# Designing a helical minibinder against a Trichomonas vaginalis protein

The chemical problem at this site was to cover a patch of leucine, methionine, isoleucine and valine while accommodating the charged and polar groups around it. The target was a double-stranded DNA-binding domain containing protein from Trichomonas vaginalis, possibly just one domain of it. All structures and binding outcomes here were computed, and none was measured.

Target sequence: MNSQQQQQKAQEEKAKQMEEQRKAMLDKILSTEAKERLGRISLVKPEKSRLVEDLCLQMAQQNNLGAQISDAQLMEILNKVSASEQTHEVKIKHHGKADEAWDDDDEGW

Starting binder: SPSPAERARRKRIRELKKLIVSYSKIIYVWTSFAKDAAAAGNSGAIQQNIRNYQNLVRQNSIELQQLKEELIRVKRQ

Modelled complex:
Amino acid sequence: MNSQQQQQKAQEEKAKQMEEQRKAMLDKILSTEAKERLGRISLVKPEKSRLVEDLCLQMAQQNNLGAQISDAQLMEILNKVSASEQTHEVKIKHHGKADEAWDDDDEGW
Amino acid sequence: SPSPAERARRKRIRELKKLIVSYSKIIYVWTSFAKDAAAAGNSGAIQQNIRNYQNLVRQNSIELQQLKEELIRVKRQ
Repeated sequence: MNSQQQQQKAQEEKAKQMEEQRKAMLDKILSTEAKERLGRISLVKPEKSRLVEDLCLQMAQQNNLGAQISDAQLMEILNKVSASEQTHEVKIKHHGKADEAWDDDDEGW
Repeated sequence: SPSPAERARRKRIRELKKLIVSYSKIIYVWTSFAKDAAAAGNSGAIQQNIRNYQNLVRQNSIELQQLKEELIRVKRQ
């Protein structure tokens, strides 16, 4: 019975297509300068970059208009995200360091 | 020794923690924009986004707590 493996492969292909659609949408809604800045951030802090992308997509949906998100607007979003990290931390126990390691389960004992 | 089921629960716990953190930051950012929009008188759609993410945080937090309780029960055995 390979139907679970076929379903898993189909789910992986669907997820890949959704990620490509997401990237295509971001490419449309971000100005060139905003895309370049976000690209630099993604190399250093991929989770922060992803959060900012989600916010950009939500802003595009709400405004419904063709105006791109400028570099200045991206910087405003980045500042608010940084502020959220200082005042709104859900307890990921990395001593306040921006540690992006995701497998710290050895402390669950 | 952890079972496959326990490893799956720990993986889901990590995923839920990441989602809750991400959604909480989204809520914070939209709340910040809502303060600006309330001064301009157009905060309704922003408030709807905030409520949607608050519901997602609540649902994920319930699942997270349930998984943590299951792990505690298994560790006590």

The 77-residue binder faced the patch mainly with its first helix. Each variant was built on, and compared with, the best design so far, the incumbent.

## 1. Position 33

Benchmarked against the starting design, the variant with tyrosine in place of Phe33 ranked higher for predicted binding and became the incumbent. In the first helix, phenylalanine had rested on the target's Met59, Glu76, Ile77 and Lys80. Tyrosine kept all but Ile77 in a shifted pose. A hydroxyl-bearing ring may suit this partly charged border, although no new hydrogen bond appeared.

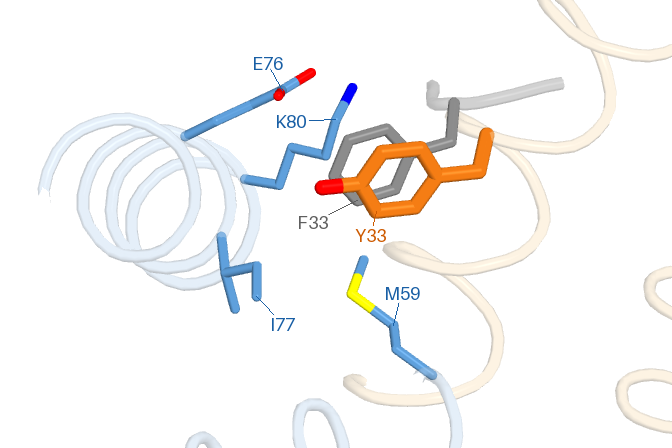
Tyrosine (orange) in place of Phe33 (gray), with target Met59, Glu76, Ile77 and Lys80 in blue. Only one of the repeated predictions is pictured each time, with dashes for its possible hydrogen bonds; the description keeps to bonds found in a majority of the models.

## 2. Position 49

Should glutamine be adopted in place of Asn49, the model indicated, the target would be held more weakly. The second-helix asparagine had hydrogen-bonded to target Gln58, whereas glutamine only grazed it, and the pose moved. The extra methylene probably misplaced the amide. Asn49 stayed.

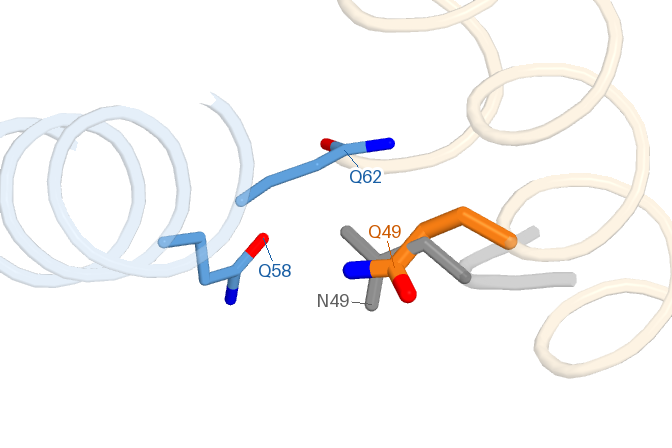
Glutamine in place of Asn49, with target Gln58 and Gln62.

## 3. Position 10

With phenylalanine in place of Arg10, predicted affinity roughly held. Early in the first helix, arginine had only brushed the target's Asp106 and Glu107, and the ring found no lasting partner. The charge apparently contributed little, and the incumbent stood.

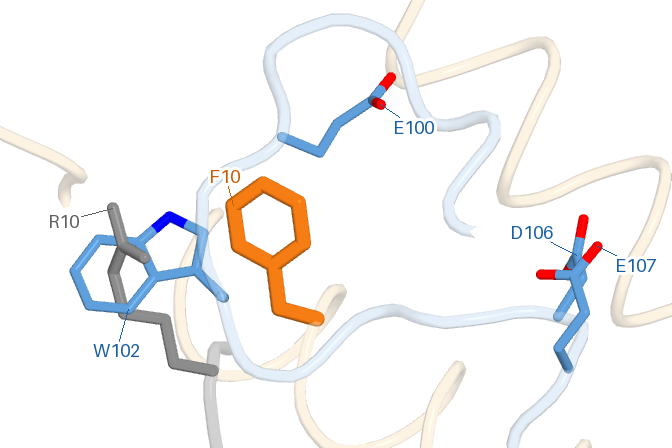
Phenylalanine in place of Arg10, with target Glu100, Trp102, Asp106 and Glu107.

## 4. Positions 25 and 30

Where arginine went in place of Lys25 and phenylalanine in place of Trp30, computed affinity fell sharply, and both were dropped. Arginine preserved the salt bridge to target Glu85 and most of lysine's packing. Tryptophan had spanned target Leu55, Gln58, Met59 and Gln62, hydrogen-bonding to Gln58, but phenylalanine reached only Met59. Losing the larger ring and its NH donor seemed the likelier cause, though neither mutation was tested alone.

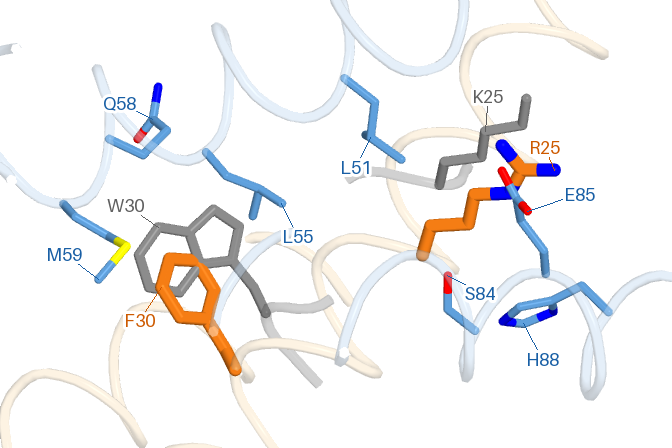
Arginine in place of Lys25 and phenylalanine in place of Trp30, with target Leu51, Leu55, Gln58, Met59, Ser84, Glu85 and His88.

## 5. Position 18

If the binder took on isoleucine in place of Lys18, its engagement was expected to be preserved. This first-helix lysine had hardly reached target Glu47, and isoleucine made no stable contact. As the pose shifted, the binder's Lys25 lost its salt bridge to target Glu85 while its Asp36 gained one to target Lys80, perhaps an even trade. The incumbent remained.

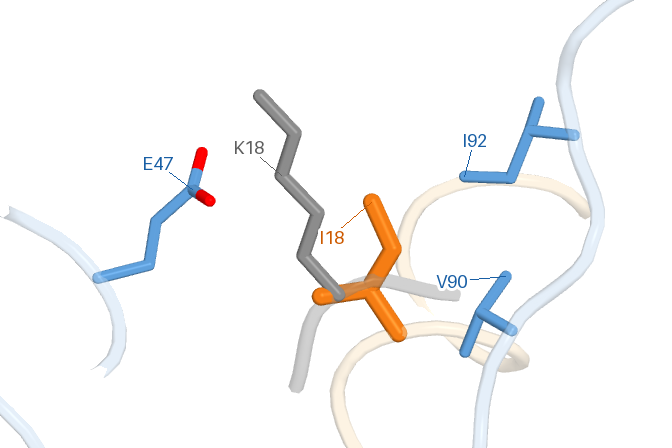
Isoleucine in place of Lys18, with target Glu47, Val90 and Ile92.

## 6. Position 18

Benchmarked against the incumbent, histidine in place of Lys18 ranked about equally for predicted binding and was not kept. It too gave up the faint contact with target Glu47, while a pose shift paired the binder's Lys17 with target Asp105. Position 18 seemed tolerant at this stage.

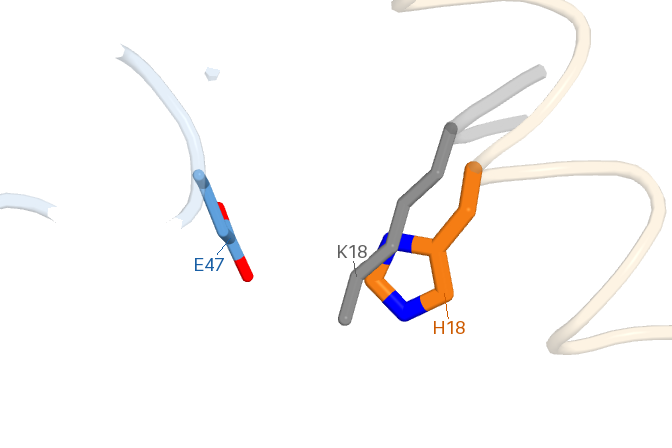
Histidine in place of Lys18, with target Glu47.

## 7. Position 64

With glutamine adopted in place of Leu64, the modelled grip on the target was about equally tight. Neither side chain at this second-helix position touched the target consistently, so the added polarity presumably had little to act on. Leu64 stayed.

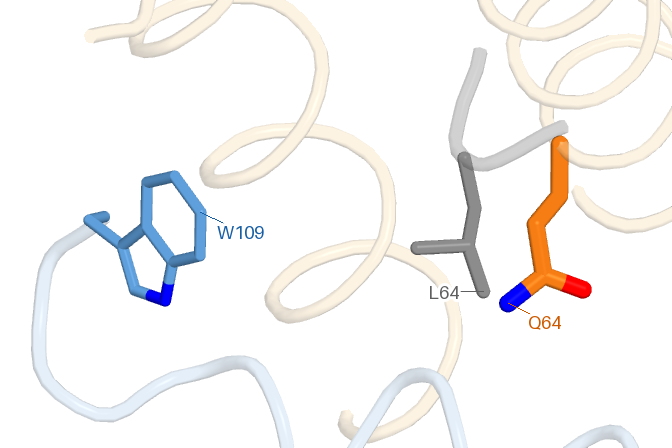
Glutamine in place of Leu64, with target Trp109.

## 8. Positions 10 and 28

As a result of tryptophan in place of both Arg10 and Tyr28, predicted affinity decreased, and neither was kept. The binder's Trp10 met target Trp102, while its Trp28 added target Lys80 and His88 to tyrosine's contacts with Ala83 and Ser84. Broader contact thus brought no benefit, and the structures did not reveal which mutation was responsible.

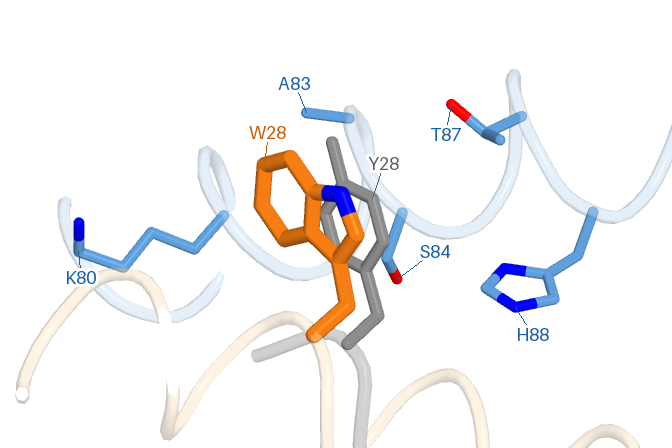
Tryptophan in place of Tyr28, with target Lys80, Ala83, Ser84, Thr87 and His88.

## 9. Position 33

Where glutamine stood in place of Tyr33, computed affinity dropped steeply. Glutamine hydrogen-bonded to target Lys80 but gave up tyrosine's packing against Met59 and Glu76. A flexible amide probably could not replace the broad surface that either aromatic ring had offered. Tyr33 was retained.

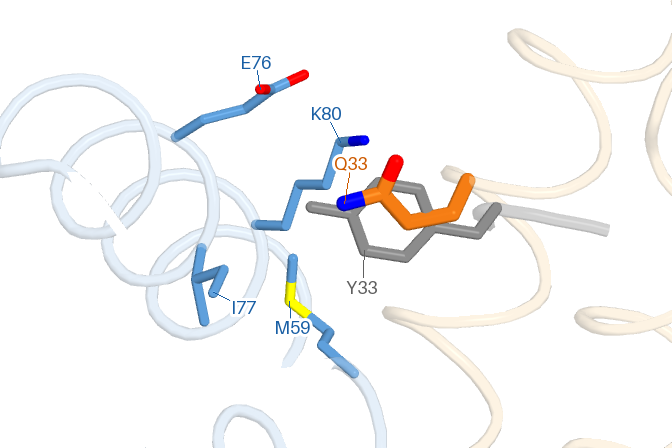
Glutamine in place of Tyr33, with target Met59, Glu76, Ile77 and Lys80.

## 10. Position 22

If the binder took on histidine in place of Ser22, its engagement was predicted to be enhanced, and this became the incumbent. The first-helix serine had scarcely reached target Leu51. Histidine lay against that leucine and hydrogen-bonded to target Asp54, so its compact, polar ring plausibly served both neighbours at once. The binder's Lys68 also gained a salt bridge to target Asp99.

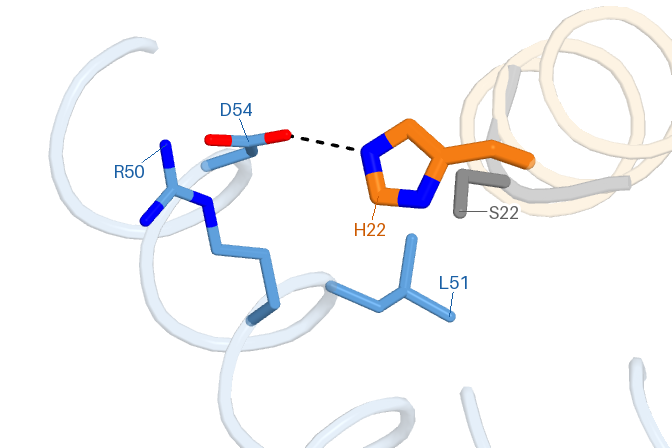
Histidine in place of Ser22, with target Arg50, Leu51 and Asp54.

## 11. Position 32

Benchmarked against the incumbent, proline in place of Ser32 ranked far lower for predicted binding and was discarded. Serine had both packed against and hydrogen-bonded to target Lys80, but the variant could not be placed reliably. Proline lacks the hydroxyl and the backbone NH, so it probably disrupted the first helix as well as that bond.

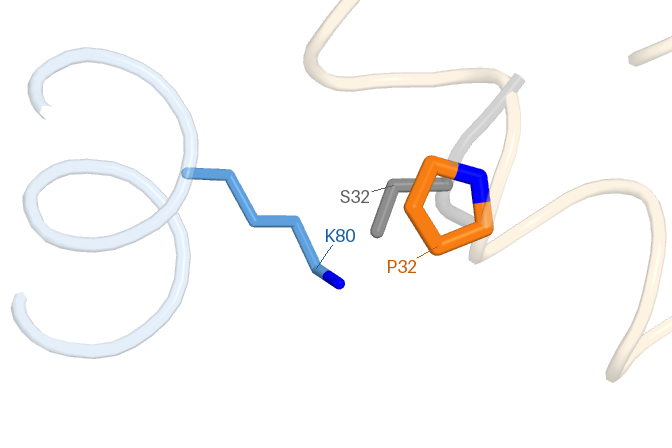
Proline in place of Ser32, with the variant laid onto the earlier design's pose beside target Lys80.

## 12. Positions 57 and 76

Should isoleucine be adopted in place of Val57 and asparagine in place of Arg76, the model indicated, the target would be held much more tightly. Both entered the incumbent. Neither second-helix position contacted the target steadily, before or after, but the pose changed. The binder's Lys18 formed a salt bridge with target Glu47, and its Asn52 and Leu56 settled against target Gln62 and Gln58, respectively. Other contacts lapsed, including that of binder Tyr33 with target Met59. The effect was presumably indirect, perhaps through packing between the binder's helices, and could not be assigned to either mutation.

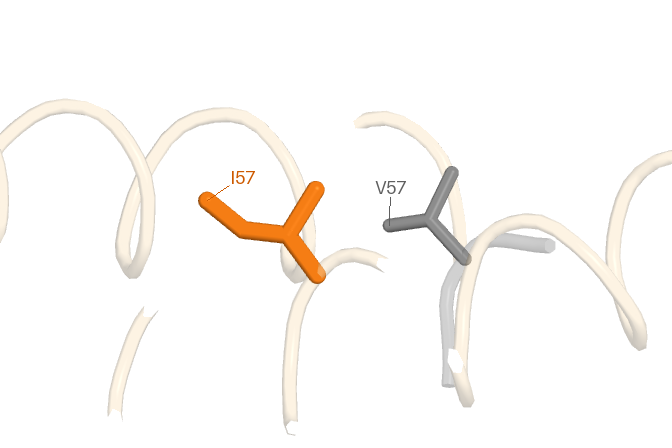
Isoleucine in place of Val57, with the old binder laid onto the new pose and no target residue near enough to draw.

## 13. Position 28

With phenylalanine in place of Tyr28, predicted affinity held about level. Both rings sat on the target's Ala83 and Ser84, suggesting that the hydroxyl was dispensable here. The incumbent kept its tyrosine.

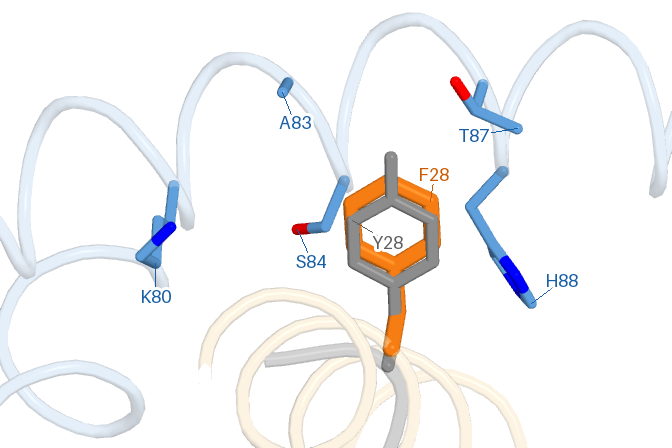
Phenylalanine in place of Tyr28, with target Lys80, Ala83, Ser84, Thr87 and His88.

## 14. Positions 20 and 56

Where threonine went in place of Ile20 and methionine in place of Leu56, computed affinity slipped, and both were dropped. Isoleucine had touched Trp109 in a target loop, and leucine had rested on target Gln58 and Gln62. Neither replacement held a contact, and the shifted pose lost the salt bridge from binder Lys18 to target Glu47. Either mutation could have contributed.

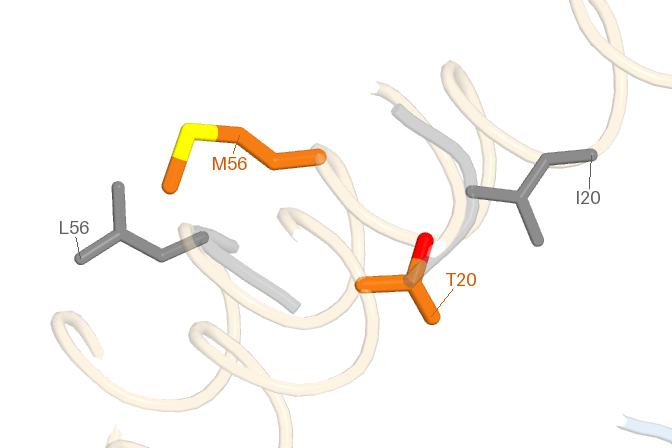
Threonine in place of Ile20 and methionine in place of Leu56, with the old binder laid onto the new pose and no target residue within drawing range.

## 15. Positions 25 and 56

If the binder took on alanine in place of Lys25 and phenylalanine in place of Leu56, its engagement was expected to stay about the same. Alanine kept target Leu51 but lost lysine's reach to Ser84, Glu85 and His88. Phenylalanine added target Gln61 to leucine's contacts. A gain may have offset a loss, or both may have mattered little. The incumbent stood.

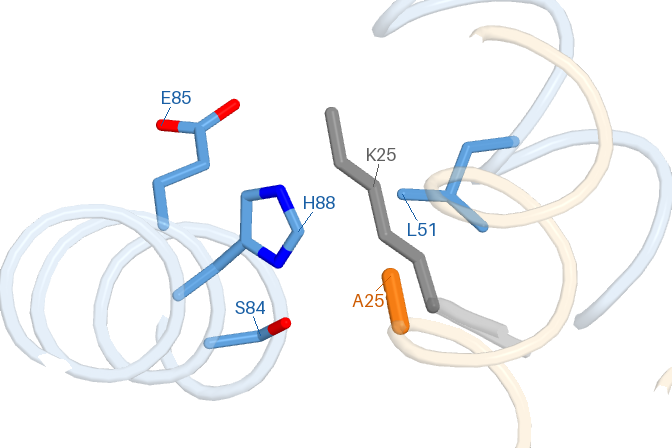
Alanine in place of Lys25, with target Leu51, Ser84, Glu85 and His88.

## 16. Position 25

Benchmarked against the incumbent, leucine in place of Lys25 ranked far lower for predicted binding, so lysine stayed. Leucine touched the same target residues and added a backbone hydrogen bond to Ser84. However, the pose moved, and binder Tyr33 lost target Glu76 and Ile77. Since alanine had been tolerated, albeit with a second mutation, awkward branched bulk seemed a better explanation than lost charge alone.

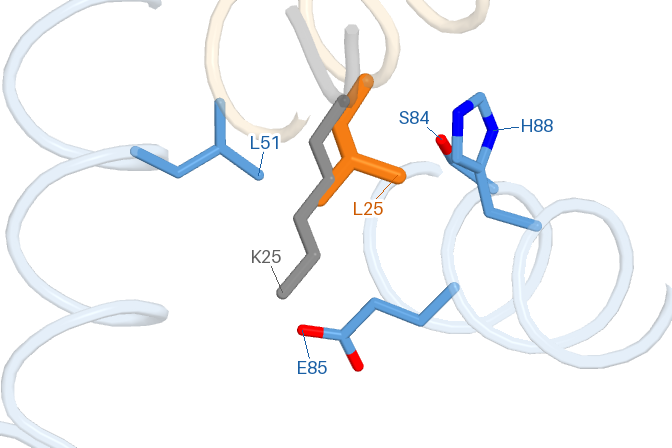
Leucine in place of Lys25, with target Leu51, Ser84, Glu85 and His88.

## 17. Position 20

With leucine adopted in place of Ile20, the modelled hold on the target was much weaker, and the mutation was dropped. Like threonine earlier, leucine lost target Trp109. The pose shifted, also breaking the salt bridge between binder Asp36 and target Lys80. Because these side chains are isomers, shape probably mattered beyond hydrophobicity.

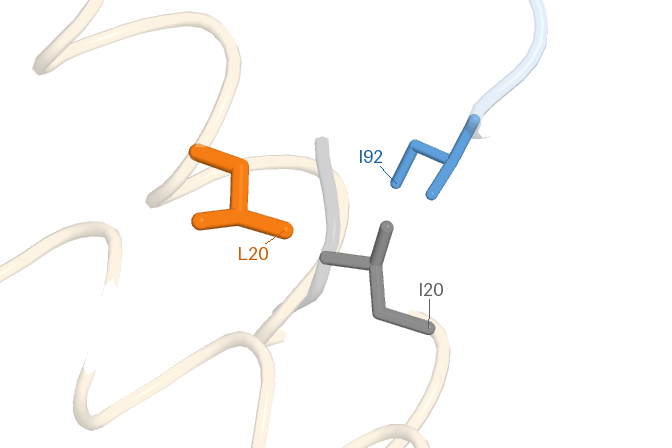
Leucine in place of Ile20, with the old binder laid onto the new pose and target Ile92 shown.

## 18. Position 22

As a result of tyrosine in place of His22, predicted affinity decreased greatly, so histidine stayed. Tyrosine kept target Leu51 and the hydrogen bond to Asp54 but lost Arg50, which histidine by then also touched. The longer side chain may have forced the accompanying pose shift, which cost binder Lys18, Asn52 and Leu56 contacts gained in variant 12.

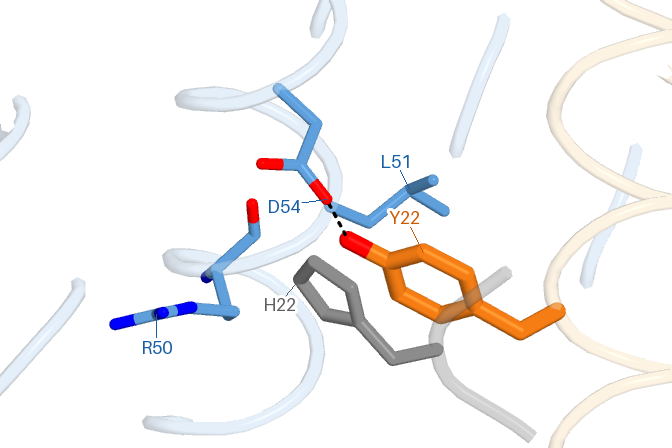
Tyrosine in place of His22, with target Arg50, Leu51 and Asp54.

## What the predictions favored

The best design overall was variant 12, carrying His22, Tyr33, Ile57 and Asn76. It ranked far above the start for predicted binding, with a confidently modelled interface.

Final binder: SPSPAERARRKRIRELKKLIVHYSKIIYVWTSYAKDAAAAGNSGAIQQNIRNYQNLIRQNSIELQQLKEELIRVKNQ

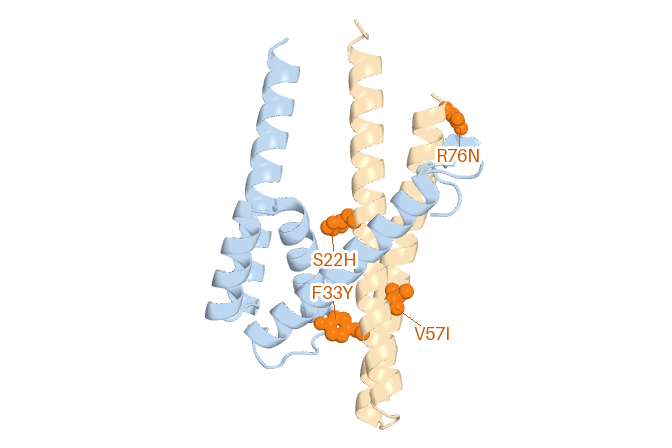
The final complex, with the target pale blue, the binder pale orange and side chains that differ from the start as orange spheres.

The predictions favored a hydrophobic centre on the first helix. The binder's Ile26 and Val29, never varied, joined Trp30 around target Leu55, and Trp30 also hydrogen-bonded to target Gln58. On either side, the model preferred a compact polar ring at position 22, facing target Leu51 and Asp54, and an aromatic ring at 33, ideally tyrosine, against target Lys80. Binder Ser32 and Asp36 gave that lysine polar partners.

At the edges, the predictions supported isoleucine at binder position 20, lysine at 25, and tyrosine or phenylalanine at 28. On the second helix, Leu56 lay against target Gln58 and Gln62, and Ile57 with Asn76 was favored as a pair despite making no steady contact.

The changes to avoid, by these predictions, were proline at 32, glutamine at 33 or 49, leucine at 20 or 25, and tyrosine at 22. Shrinking Trp30 and enlarging Tyr28 were also suspect, though each was tried only alongside another mutation.